Designing a minibinder against a four-helix bundle copper-binding protein

A methionine on one helix of the target sat at the centre of this site, with hydrophobic and polar side chains around it. The target was a four-helix bundle copper-binding protein from Pseudomonadota, and the binder a 70-residue, three-helix minibinder.

Target sequence: MSQSSHSEHATQTCIDACNLCHQICLHTAMTHCIETSGKHVKAKHLRLMINCAEICQTTGNFQLTGSHFLPRLYELCAEICEACAAECDEIGDMNDCAVACQKCADRCRQMLGAQQ

Starting binder: NQKKYNERWAKALKERAKKLKKKYPDSKEAKLLVKVKEFFAKAYTSKDHPKYKAKARKALAEYLKELEKQ

Co-folded model of the target and the binder:
């Protein structure tokens, strides 16, 4: 009957990181990076940031419903978030987004390791 | 508080859209970006939230295509 609250805490921490990364990526994309980059760089960055925002929201939602597809989703979300964080670092002046993306990636990888 | 955060962000989007209209009134690229910003602002402050998210995504797709034409 008793269940570990440790697992519930880790899941909620990952959900919170996913939600925060979603918000920061979308908000940064719509307020900062679109207007200051060259056209080719704008499209590449915007696409990656939007993909990151959407995968984070999806991963958060799938955790709420207990999806059996979470291991694949955690892996993809971590990959996209790491790519987004690296690109934010290379451009500069997007530290909050880079930090949120890396934290989300780390939490997703922690969840993936806990399942195995 | 999530509602306050969304309202602050939506206000910033509306202000940036207004500035963009003023600076580039005849630019197709700028007109599309204004639509993106206005629909996202509505999506995060409107009762009909999913409808405006869908409109924002469509406008964003058009904007990306416009950026890639050159």

All structures and outcomes were computed, and no binding was measured.

That methionine was the target's M30. At the start, the binder's W9, L13, V36 and F40 packed around it, and K37 hydrogen-bonded to its backbone. Binder helix 3 lay across the target's A43, L46 and I50, while salt bridges reached target E35, R47 and E54. Each step was compared with the parent sequence, meaning the best design so far. Substitutions always refer to the binder.

Step 1. Y5H/W9H/L33Y ranked about the same, and the parent sequence stayed. The pose, however, was different. W9 had covered target L26, H27 and M30, whereas the new histidines hydrogen-bonded to target E79 and E82. Position 33 left target I34 for Q102 and D106. A similar rank can thus conceal another interface.

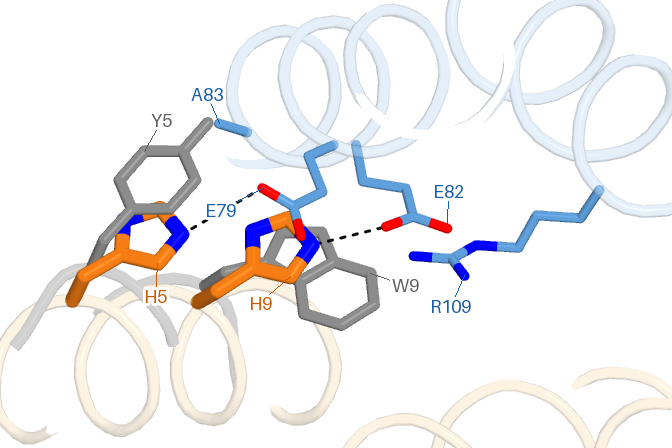
W9H and Y5H near target E79, E82 and R109, with the old binder laid onto the new pose, old side chains gray, new ones orange and target residues blue. In every panel, a dashed line is a polar contact in that particular model; only those that persist from model to model count as bonds in the text.

Step 2. W9S/R16Q/K37L/E68D ranked worse and was dropped. No reliable pose emerged. The substitutions removed a large ring from target M30 and both positive charges facing target E35, and shortened the acid paired with target R47. Any of these could have mattered.

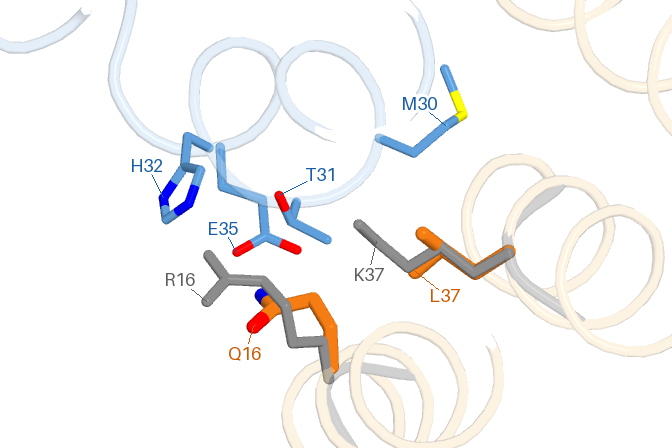
R16Q and K37L near target M30, T31 and E35, with the variant laid onto the earlier pose.

Step 3. V36T/K37Q/F40Y ranked better and became the parent sequence. T36 still touched target M30, Y40 still covered target L26 and M30, and Q37 kept the hydrogen bond to that methionine's backbone. Both salt bridges to target E35 disappeared, as did packing on target I34, so the contacts did not explain the gain.

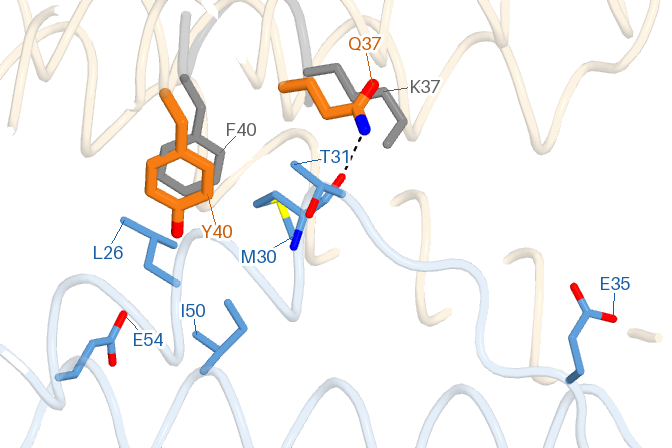
F40Y and K37Q beside target L26, M30 and E35.

Step 4. With Y5N/R16W/Y63M the design ranked worse, and nothing was kept. W16 lay against target T31 but lacked the arginine's hydrogen bond to its backbone, and the binder's Q2 lost its bond to target Q23. M63 still met target L46, and position 5 still only grazed target Q23. The lost hydrogen bonds may have contributed.

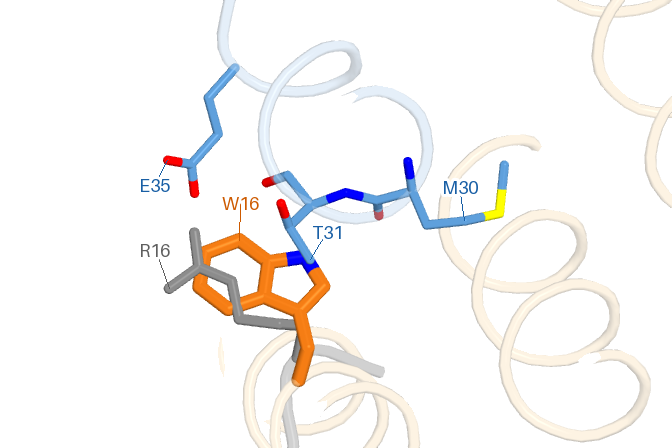
R16W beside target M30, T31 and E35.

Step 5. Y5W/L13S/T36G/L64V left the rank essentially unchanged and was not retained. S13 and G36 gave up most of their packing on target M30, W5 found no lasting partner, and V64 preserved the contacts with target A43 and L46. In a shifted pose, the binder's Y40 and K53 gained hydrogen bonds to target H27 and H22, perhaps offsetting the losses.

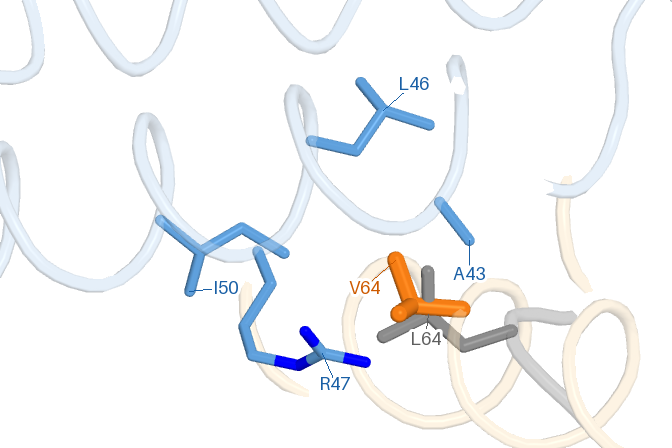
L64V beside target A43, L46 and R47.

Step 6. Q2N/Y5I/R57L/L64Q ranked worse, so the parent sequence stood. The pose moved, and neither N2 nor I5 held on to target Q23. Leucine at 57 could not continue the salt bridge to target E54, and polar Q64 kept target A43 but lost L46. Renewed contacts with target I34 and E35 apparently did not compensate.

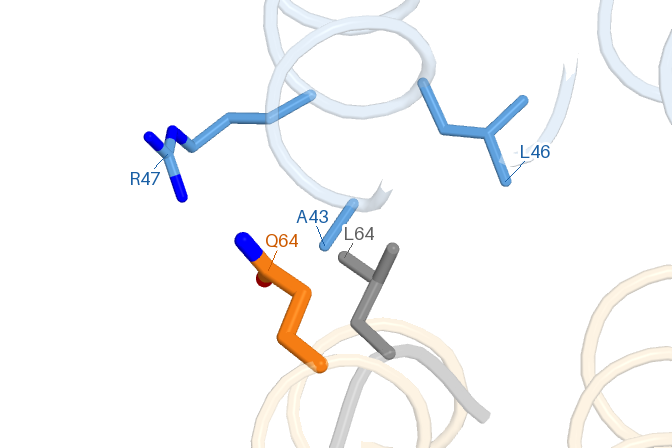
L64Q beside target A43, L46 and R47.

Step 7. L60D/L64I ranked far worse and was discarded. The model could not place the binder with confidence. L60 had rested on target L46 and I50, and burying a carboxylate against such residues is usually costly. That was a plausible cause, although I64, facing target A43 and L46, was not tested alone.

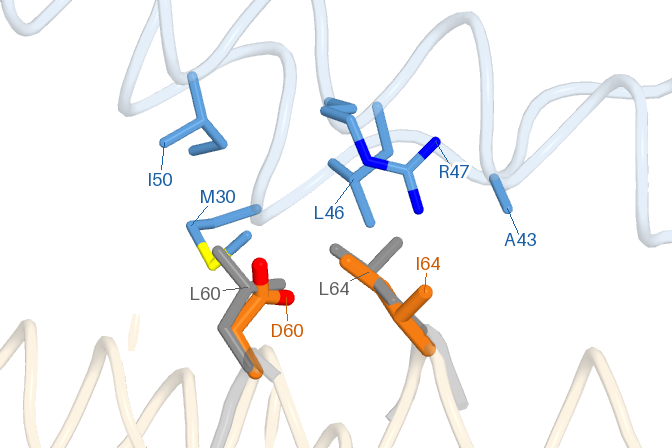
L60D and L64I near target A43, L46 and I50, with the variant laid onto the earlier pose.

Step 8. R16V/L33I ranked better and was carried forward. V16 traded the arginine's hydrogen bond for packing on target T31 and E35. I33 reached target M30 and I34, where the leucine had made no lasting contact. As the pose shifted, the binder's K19 formed a salt bridge with target E35. Compact, branched side chains may have let this end sit more snugly.

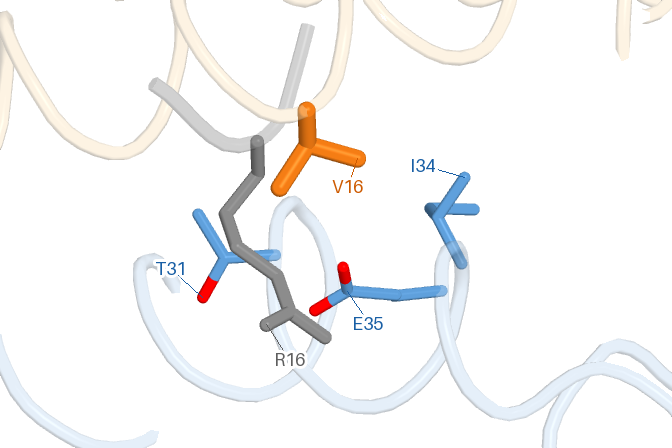
R16V beside target T31, I34 and E35.

Step 9. Q37V/Y40I/K53Y ranked worse and was set aside. V37 touched target M30 but had no side-chain donor for its backbone. I40 kept that methionine while losing target L26, and Y53 gave up the lysine's hydrogen bond to target Q57 for only glancing contacts. Each loss could have played a part.

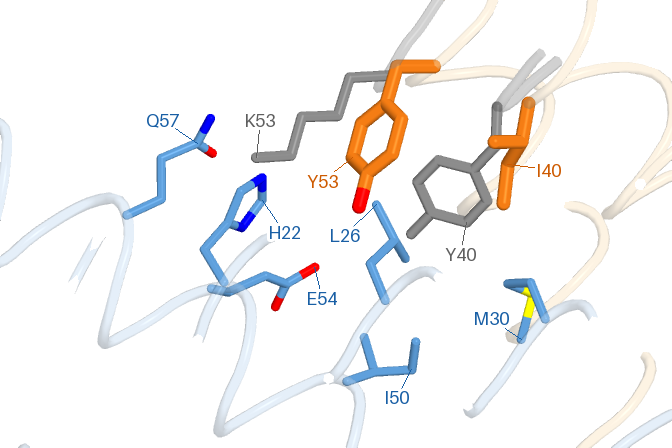
Y40I and K53Y near target L26, M30, E54 and Q57.

Step 10. W9I/A12D/Y44Q/L60F ranked better, giving a new parent sequence. L60 had by then packed only on target I50, whereas F60 spanned target M30, L46, R47 and I50. D12 hydrogen-bonded to target H27, which the alanine had merely brushed. I9 kept the tryptophan's contacts with target Q23 and H27, while Q44 loosened the hold on target L26. The broader packing and new hydrogen bond were likely, but unseparated, contributors.

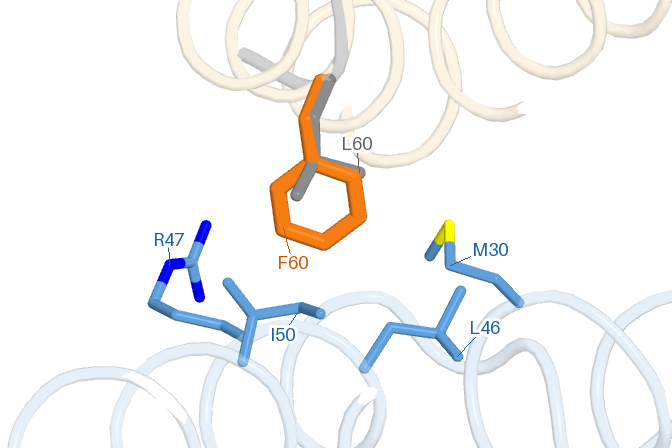
L60F among target M30, L46, R47 and I50.

Step 11. Q2H/Y5M/L13V also ranked better and was adopted. H2 packed on target N19, where the glutamine had only skimmed target Q23. M5 stayed on target Q23, and V13 on target M30 and T31. Elsewhere, the binder's T36 regained target M30, Y40 reached target I50, and Q44 hydrogen-bonded to target H22. Part of the benefit may therefore have come from better seating of helix 2.

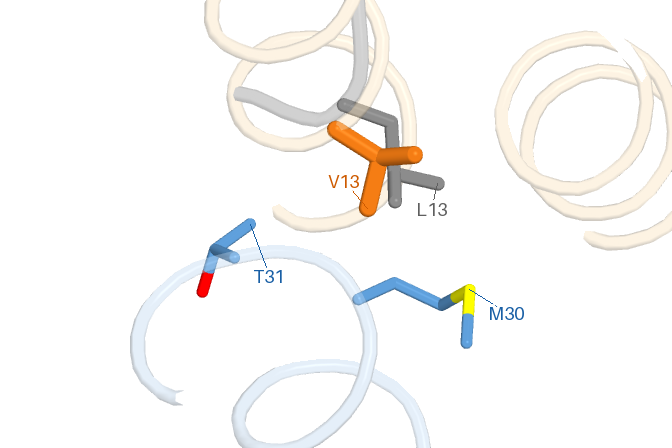
L13V beside target M30 and T31.

Step 12. H2Y/K19V/Q37N/L67F ranked far worse and was rejected. Without a dependable pose, only the old contacts offered clues. Valine could not replace K19's salt bridge to target E35, and asparagine may have been too short to reach the target's M30 backbone. Larger side chains also arrived beside target N19 and A43.

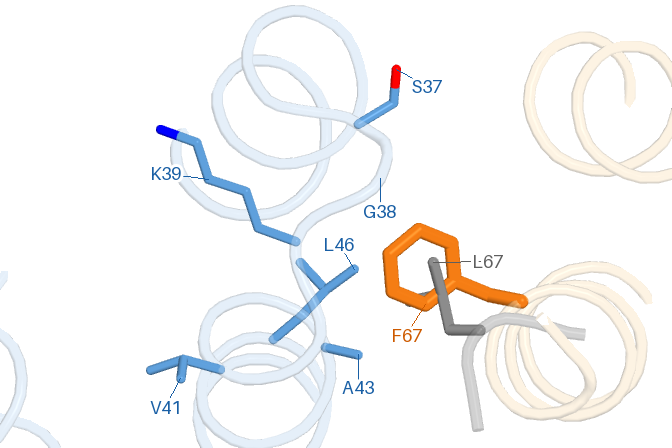
L67F near target K39, V41, A43 and L46.

Step 13. For H2Q/V16G/Q37I the rank was far worse, and the parent sequence remained. Q2 exchanged packing on target N19 for a hydrogen bond to target Q23. G16 lost the valine's packing on target T31 and E35, and glycine also tends to destabilize helices. I37 touched target M30 without bonding to its backbone. The binder's K19 salt bridge and Q44 hydrogen bond vanished too, suggesting a wider loosening.

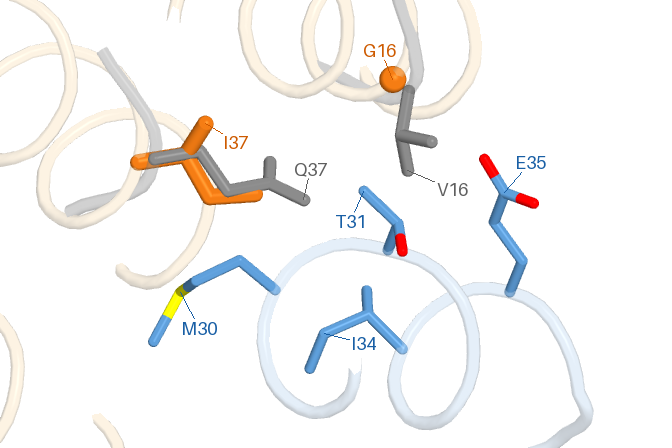
Q37I and V16G near target M30, T31, I34 and E35.

Step 14. I33F/L64M ranked far worse and went no further. No trustworthy pose was found. I33 had fitted against target M30 and I34, and L64 against target A43 and R47. Both replacements were hydrophobic, so shape seemed the likelier problem, though the position responsible remained unknown.

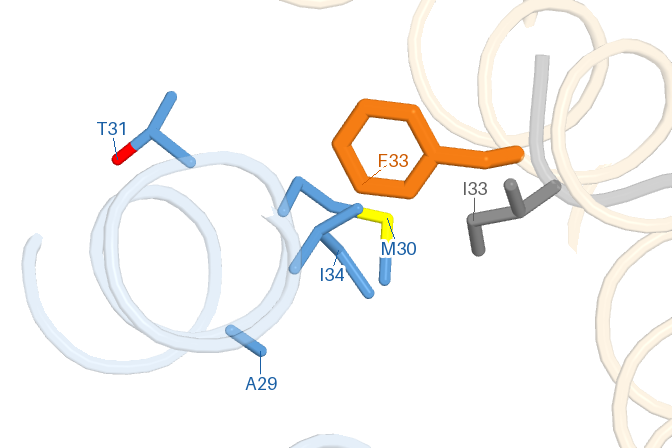
I33F near target M30, T31 and I34, with the variant laid onto the earlier pose.

Step 15. R8A/Y63F ranked worse and was not kept. Neither residue at position 8 engaged the target steadily, and F63 packed on target L46 as the tyrosine had. Farther away, the binder's Y40 lost target I50, and Q44 lost target H22 and L26. The local contacts did not explain these changes.

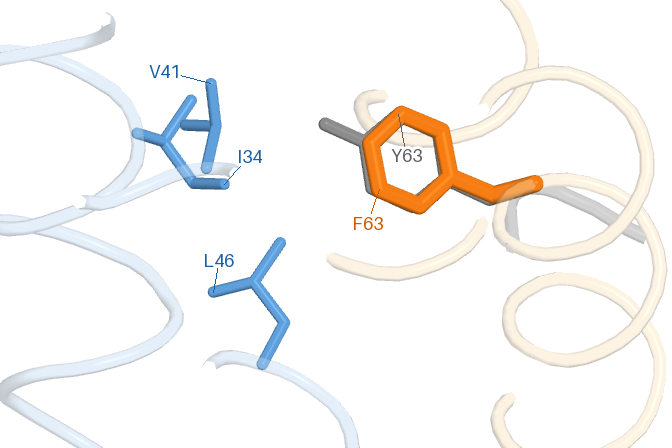
Y63F near target I34, V41 and L46.

Step 16. V13F/K53F/A61N ranked level with the parent sequence, which was retained. F13 extended the valine's packing to target L26 and H27, and F53 replaced a hydrogen bond to target Q57 with packing on it and on target H22. Position 61 stayed out of the interface. The binder's M5, Y40 and Q44 each lost a contact, possibly cancelling the gains.

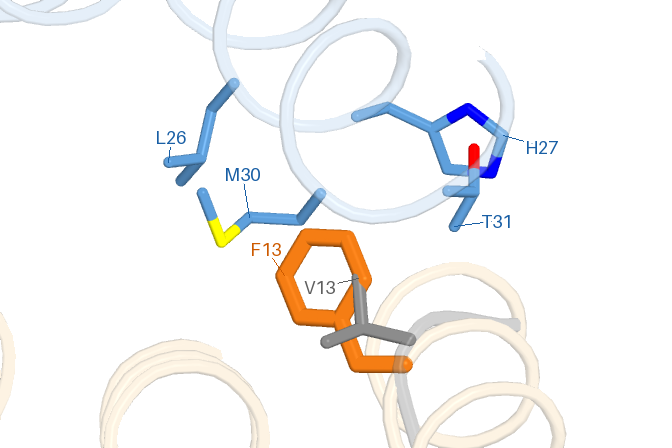
V13F among target L26, H27, M30 and T31.

Step 17. M5L/V13A/L20I ranked far worse and was dropped. L5 and I20 preserved the contacts with target Q23 and I34, but A13 lost target M30 and scarcely reached T31. The binder's Y40 and Q44 lost contacts as well. Lost packing at 13 was only a tentative explanation, since serine there had been tolerated in an earlier background.

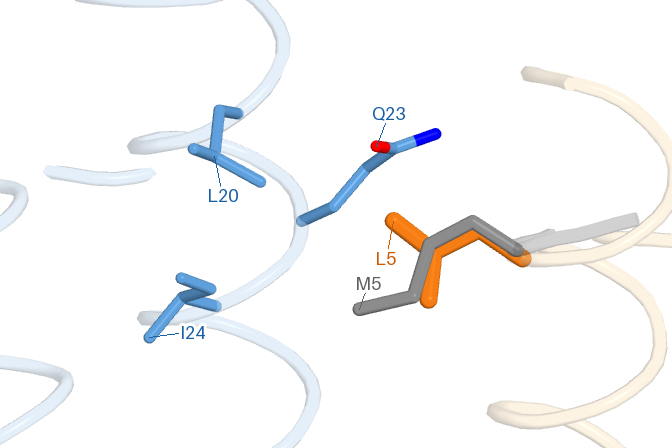
M5L beside target L20, Q23 and I24.

The best design came from step 11 and included the substitutions of steps 3, 8 and 10. It ranked far better than the start, with a confidently predicted interface.

Final binder: NHKKMNERIAKDVKEVAKKLKKKYPDSKEAKLIVKTQEFYAKAQTSKDHPKYKAKARKAFAEYLKELEKQ

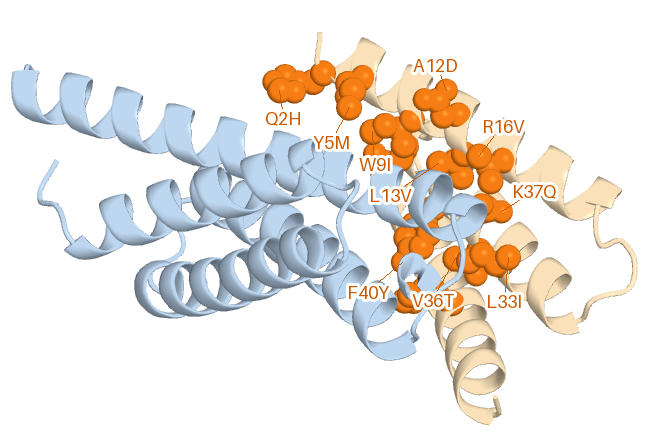
The final complex, with the target pale blue, the binder pale orange and side chains that differ from the start as orange spheres.

What did this target want? Since substitutions always came in groups, the preferences were inferences. The predictions favored close, mostly hydrophobic packing around target M30, with compact branched side chains at binder positions 13, 16 and 33 and aromatic rings at 40 and 60. Glutamine at 37 supplied a hydrogen bond to the methionine's backbone, and every design that replaced it ranked worse. On helix 3, the favored Y63, L64 and L67 covered the target's A43 to R47 patch.

Around that core, the predictions favored polar partners: the binder's N6, D12 and Q44 for target Q23, H27 and H22, and its K19, R57 and E68 for target E35, E54 and R47. They argued against an acid at binder position 60, glycine at 16, phenylalanine at 33 paired with methionine at 64, and giving up the hydrogen bond at 37. Added bulk alone was no guarantee of stronger predicted binding.